# Mutating a minibinder against a Nocardioides Hpt domain

The target is an Hpt domain-containing protein from Nocardioides.

Target sequence: MSAVDATCLERLAHDVSSLPFVVAFVEKYDRLLPERVRRVVGHIAEGDLDQALDAVLSLRVSSTFVGAQELVELSRRVEDHLRTGDLVGAALRAALIHEAAQRTQRALTAFVSELRVTS

Starting binder: MSAERVEEILNRVLDKFRHRLTPEELEMAEEAIEVFLDQFEEEHGDDDDEDITEEEFLAEFEEALDEDEFGDVLGLVVALIRAALRFLRRRRNR

Computed backbone of the complex, before any changes:
Amino acid sequence: MSAVDATCLERLAHDVSSLPFVVAFVEKYDRLLPERVRRVVGHIAEGDLDQALDAVLSLRVSSTFVGAQELVELSRRVEDHLRTGDLVGAALRAALIHEAAQRTQRALTAFVSELRVTS
Amino acid sequence: MSAERVEEILNRVLDKFRHRLTPEELEMAEEAIEVFLDQFEEEHGDDDDEDITEEEFLAEFEEALDEDEFGDVLGLVVALIRAALRFLRRRRNR
């Protein structure tokens, strides 16, 4: 599974019909992603189930918008653990999120670079 | 039309759909609106037709939704941004 679904990003770019908007939106996602990841990991480490669930839902929904399918899948697994009160399972899944976020940012940077070249 | 007017219309349309959104989905819709407004350059010629109503914008939005590209929250946000862009392009082509 690649970090980002290129088909999703291509469809978003076509449907919005605004390259500047898509680029700005992806760049905003990239800027917010480290804090979203930090909130997930931090609230799980604190045992704060309700806030951890809020954080991981925010990560999953934002990742869905940019086609970051690896983060969506990891977020869904963390959600499942949190909803059953399984903080250990949530922490184990969340430990994978930092590297997945880095892969996502690299893929989005490459995608944005391709959009600017072909426009 | 000014960015403040566009923001008012977008937020009123979003409010009509607020009950269909989770707090996280609403957050993303609001972030998309913010990105759009940041890209929107305010024109000094904002003496354009200020009579353009929420009803006209909603009609553009509903047309975009009928295209049914995504069928979820992403589709709702895309429809909002497409409606705003179509609306602004029509004014610039006058």

All structures and binding outcomes here are computed predictions, not measurements.

## Helix 2 and its neighbours

Gain, loss or no change from mutating the binder with E31Q and I81Y?

Result: A large predicted loss. Glu31, on helix 2, forms a salt bridge with target Arg36, and Ile81, on helix 4, rests against target Phe21. The variant has no reliable bound structure. The missing charge or the bulkier tyrosine could be responsible.

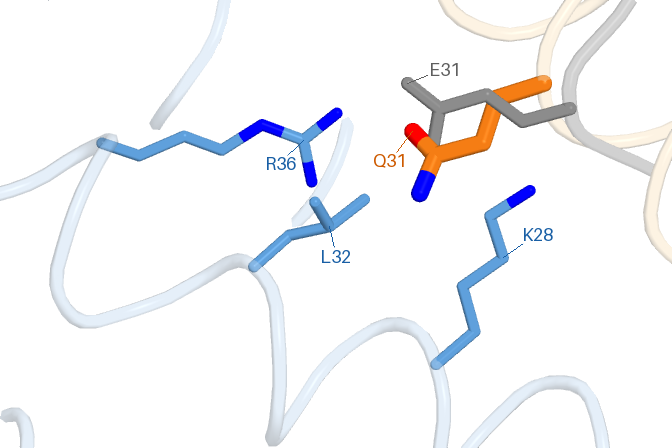
E31Q near target Lys28, Leu32 and Arg36, overlaid on the earlier pose, with the old side chain gray, the new one orange and target residues blue. These views use one predicted model apiece and draw its polar contacts as dashes; the discussion ignores those that don't recur across predictions.

Does E27L leave the binder's affinity intact?

Result: No, predicted affinity drops sharply. Glu27, on helix 2, hydrogen-bonds to target Ser58, which a leucine side chain cannot do. The variant finds no convincing placement, suggesting that this polar contact helps position the helix.

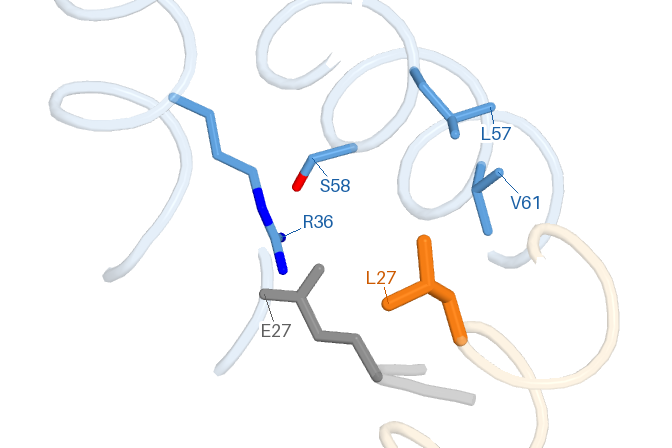
E27L near target Arg36, Leu57, Ser58 and Val61.

Which way does affinity move with F36W and F70D?

Result: Far downward, in the prediction. Binder Phe36 lies against target Phe21, and Phe70, in a loop, against target Arg11 and Asp15. The variant cannot be placed with confidence. Tryptophan may crowd its site, or the new aspartate may repel Asp15.

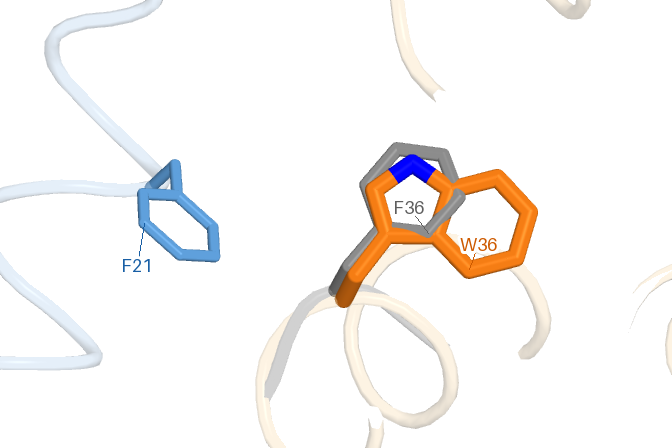
F36W beside target Phe21.

## Around the target's phenylalanines

Do Q39E and L85F make the binder stick better?

Result: Yes, predicted binding improves. Leu85, on helix 4, only grazes target Val16 and Ser18, whereas Phe85 settles against Ser18 and Phe21. On helix 2, Gln39 touches target Pro20 and Ala24, while Glu39 keeps only Ala24. Binder Val73 also loses contact with target Phe65. The new aromatic packing is a plausible source of the gain, though neither mutation is tested alone. This variant becomes the parent sequence, on which the next is built.

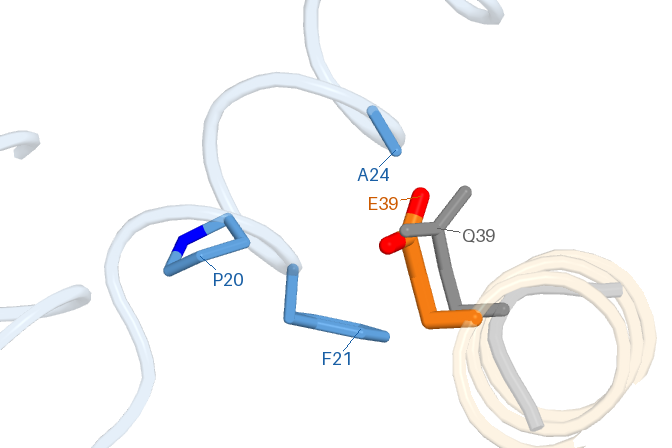
Q39E near target Pro20, Phe21 and Ala24.

Would M28Y tighten or loosen the grip on the target?

Result: Loosen it greatly, by prediction. Met28, on helix 2, fits against target Val61 and Phe65. With tyrosine, no dependable complex emerges. A rigid ring with a polar tip probably suits this hydrophobic site less well than an aliphatic chain.

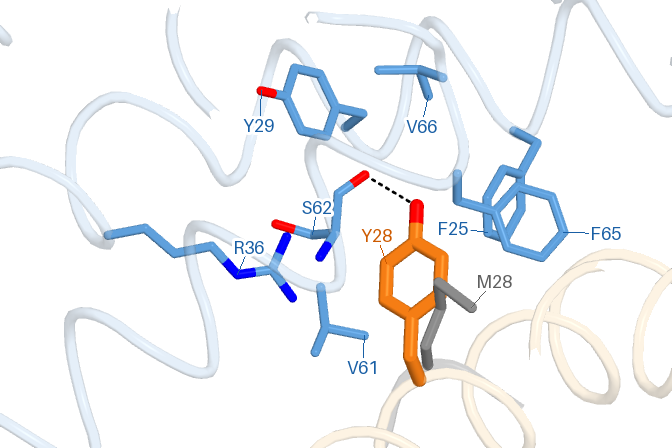
M28Y among target Phe25, Val61, Ser62 and Phe65.

Gain, loss or no change from F85Y?

Result: A large computed loss. Binder Phe85 contacts target Ser18 and Phe21, and adding just a hydroxyl leaves the binding mode uncertain. That group may lack room or a hydrogen-bond partner.

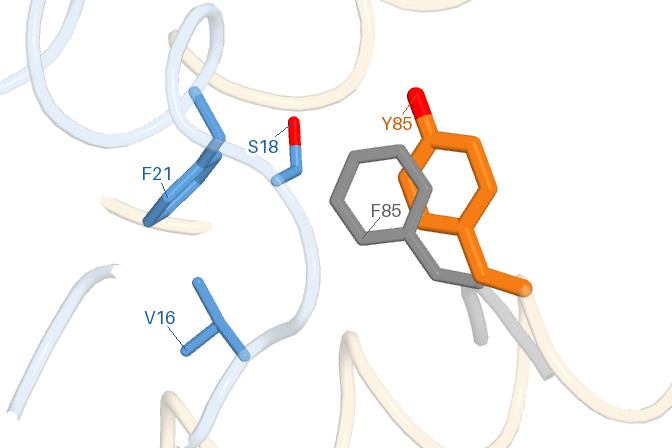
F85Y near target Val16, Ser18 and Phe21, overlaid on the earlier pose.

## Along the face of helix 2

Does affinity survive E27L together with E31S?

Result: No, it is predicted to fall steeply. In the parent sequence, both glutamates form salt bridges with target Arg36. Glu27 also hydrogen-bonds to target Ser58, and Glu31 leans on target Lys28. The variant removes both charges and has no reliable pose. E27L was already damaging alone, so the cost of serine is unclear.

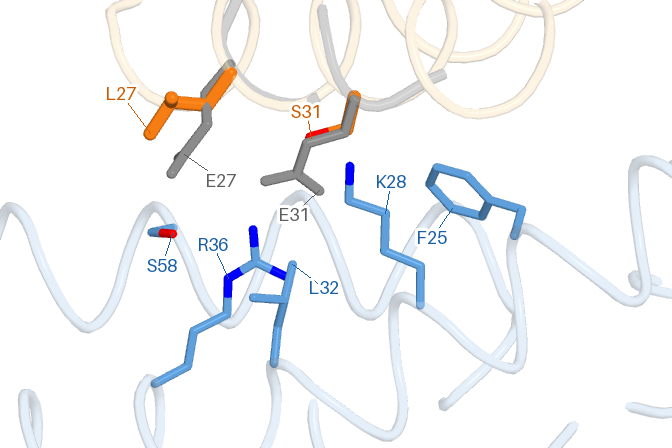
E27L and E31S near target Lys28, Arg36 and Ser58, overlaid on the earlier pose.

In which direction do E24Q and M28L move affinity?

Result: Upward, as modelled. Binder Glu24 sits close to the like charge of target Asp54. Gln24 removes that pairing while staying against target Leu57 and Ser58. Leu28 keeps methionine's contacts with target Val61 and Phe65 and also reaches Phe25. Less repulsion, snugger packing or both could explain the gain. Both mutations join the parent sequence.

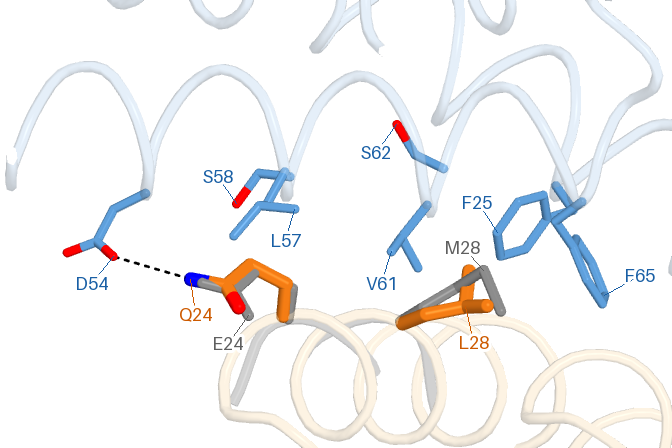
E24Q and M28L near target Phe25, Asp54, Leu57, Ser58, Val61 and Phe65.

Is binding any better with E31D and L58E?

Result: No, predicted binding stays roughly where it is. Like glutamate, Asp31 pairs with target Arg36 and touches Lys28. It adds a salt bridge to Lys28 and a contact with target Phe25, without evident benefit. Binder position 58, on helix 3, makes no lasting target contact as either residue. The parent sequence is unchanged.

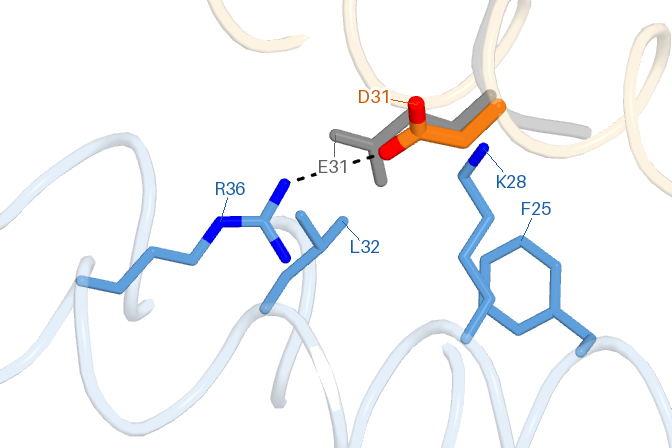
E31D near target Phe25, Lys28, Leu32 and Arg36.

Would F36A tighten or loosen the grip?

Result: Loosen it, the prediction says. Binder Ala36 still touches target Phe21, but a methyl group offers much less surface than a ring. Neighbouring Val35 also loses contact with target Lys28, so the phenylalanine may support the packing around it.

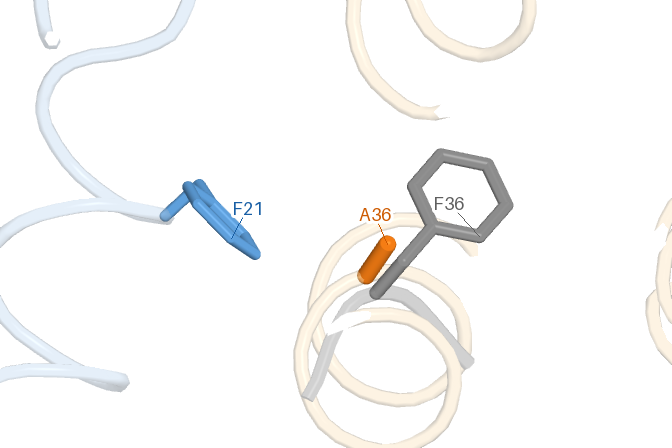
F36A beside target Phe21.

## Across helices 2, 3 and 4

Gain, loss or no change from E27Y and R82N?

Result: A predicted loss. Binder Tyr27 merely brushes target Arg36, giving up glutamate's salt bridge and its hydrogen bond to target Ser58. On helix 4, Asn82 keeps arginine's hydrogen bond to the backbone of target Asp15, adds hydrogen bonding to Ser17 and touches Val16, while binder Ile81 loses Val16. The losses at position 27 may outweigh these additions, though the effects are not separated.

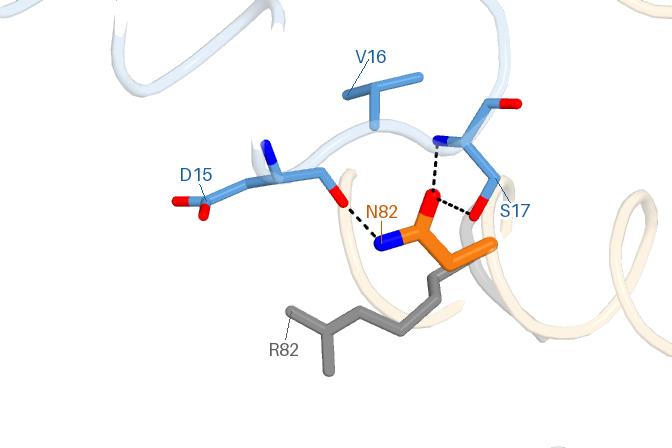
R82N near target Asp15, Val16 and Ser17.

Do Q24L and F36L leave affinity intact?

Result: No, computed affinity falls a long way. Binder Gln24 rests on target Leu57 and Ser58, and Phe36 on target Phe21. With leucine at both positions, no trustworthy pose remains. Losing the ring would fit the F36A result, but losing the polar amide may matter too.

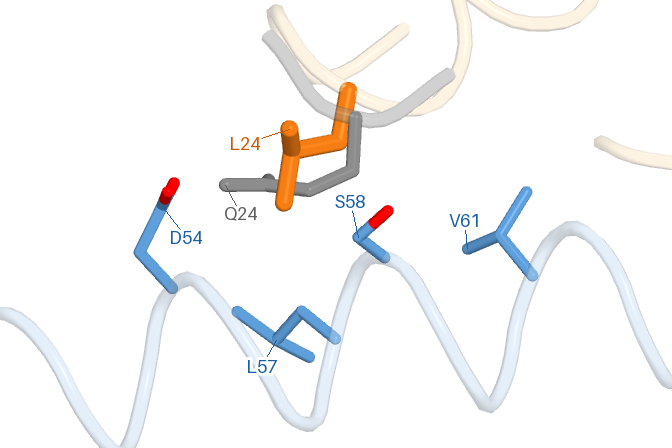
Q24L near target Asp54, Leu57, Ser58 and Val61.

Which way does affinity move with A59E?

Result: Essentially nowhere, as predicted. Neither alanine nor glutamate at this helix 3 position makes steady contact with the target. Binder Glu39 loses a contact with target Pro20 at no apparent cost. The mutation is not carried forward.

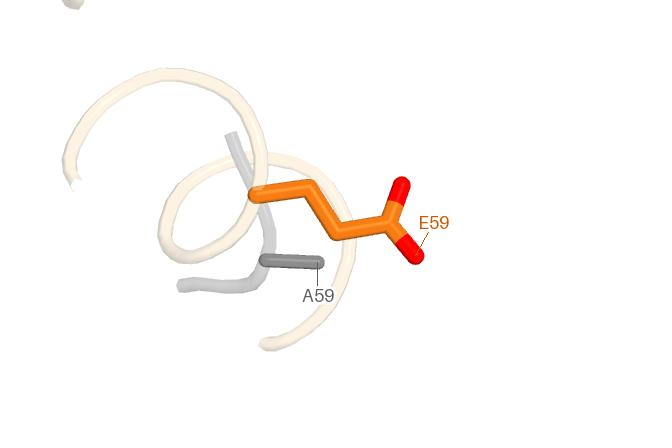
A59E, with no target residue close enough to draw.

Does the binder hold on better with E34K and V78A?

Result: No, predicted binding is much worse. Glu34, on helix 2, forms a salt bridge with target Lys28, and Val78, on helix 4, sits against target Asp15 and Val16. Neither replacement keeps a steady contact. The binder shifts, and its Glu27 loses the bridge to target Arg36 while Glu31 no longer packs against Lys28. Charge reversal and lost hydrophobic bulk could each contribute.

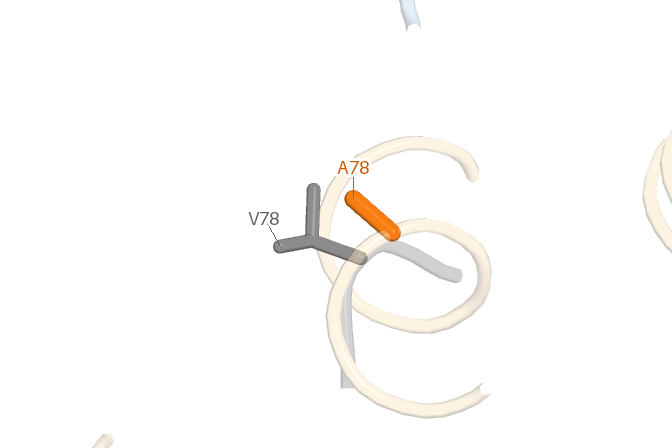
V78A, with the old binder overlaid on the new pose and no target residue close enough to draw.

## The helix 4 face and the centre of helix 2

Would L74F tighten or loosen the grip?

Result: Tighten it, according to the prediction. Leu74, on helix 4, touches only target Phe65, while Phe74 extends across Val61, Thr64 and Phe65. The larger ring appears to cover this largely hydrophobic patch more fully, although binder Glu39 loses contact with target Ala24. L74F joins the parent sequence.

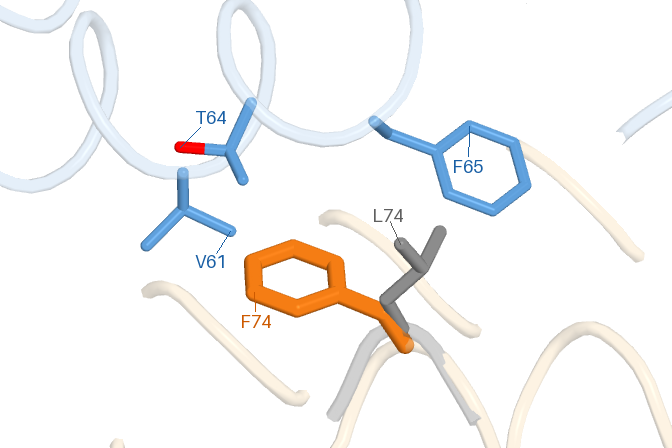
L74F against target Val61, Thr64 and Phe65.

Gain, loss or no change from E31D and F36A?

Result: A computed loss. Binder Asp31 keeps the bridge to target Arg36 and adds one to Lys28, while Ala36 still touches target Phe21. E31D was tolerated earlier and F36A was harmful alone, so the missing ring is the likelier cause. Neither mutation is kept.

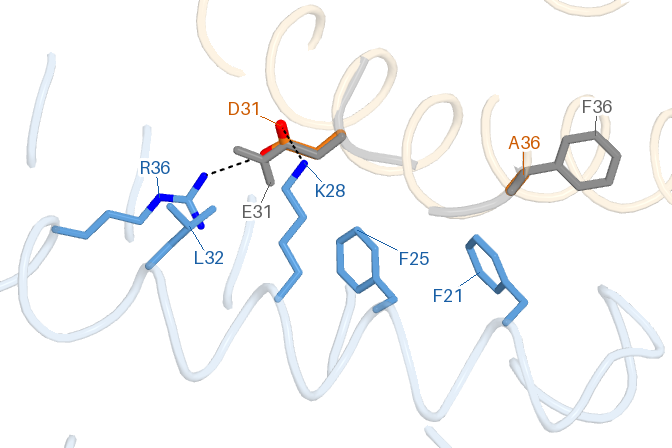
E31D and F36A near target Phe21, Phe25, Lys28 and Arg36.

## The interface as a whole

The best design carries E24Q, M28L, Q39E, L74F and L85F. It has a confidently modelled interface and is predicted to bind far better than the starting binder.

Final binder: MSAERVEEILNRVLDKFRHRLTPQELELAEEAIEVFLDEFEEEHGDDDDEDITEEEFLAEFEEALDEDEFGDVFGLVVALIRAAFRFLRRRRNR

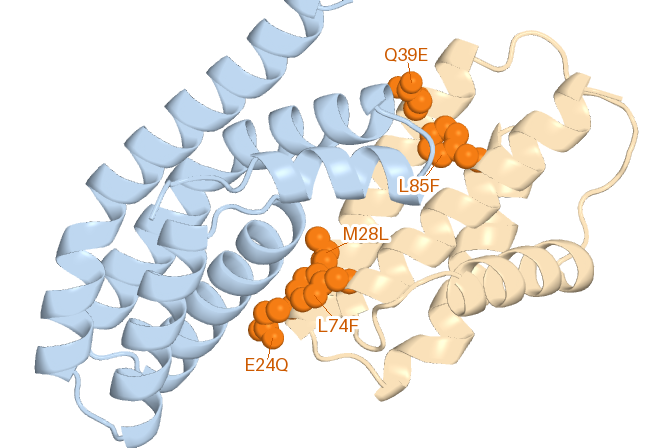
The final complex, with the target pale blue, the binder pale orange and side chains that differ from the start as orange spheres.

What does this target want from a binder?

The predictions favor close hydrophobic packing from helices 2 and 4. Around target Phe21, that means phenylalanine at binder positions 36 and 85, supported by Val35 and Ile81. Around target Val61 and Phe65, it means an aliphatic residue such as leucine at 28 and phenylalanine at 74, with Val77 alongside.

They also favor acids facing target Arg36 and Lys28: glutamate at binder positions 27 and 34, and glutamate or aspartate at 31. Neutral, polar Gln24 appears to suit the neighbourhood of target Asp54. Along target Asp15 to Ser17, the best design keeps Val78 for packing and Arg82 and Arg89 for backbone hydrogen bonds. Helix 3 positions 58 and 59 seem to matter little.

The clearest changes to avoid, each predicted to weaken binding alone, are tyrosine at 28 or 85, leucine at 27 and alanine at 36. Removing the negative charge at 31 or 34, enlarging 81 and shrinking 78 are also suspect, though these appear only in paired mutations.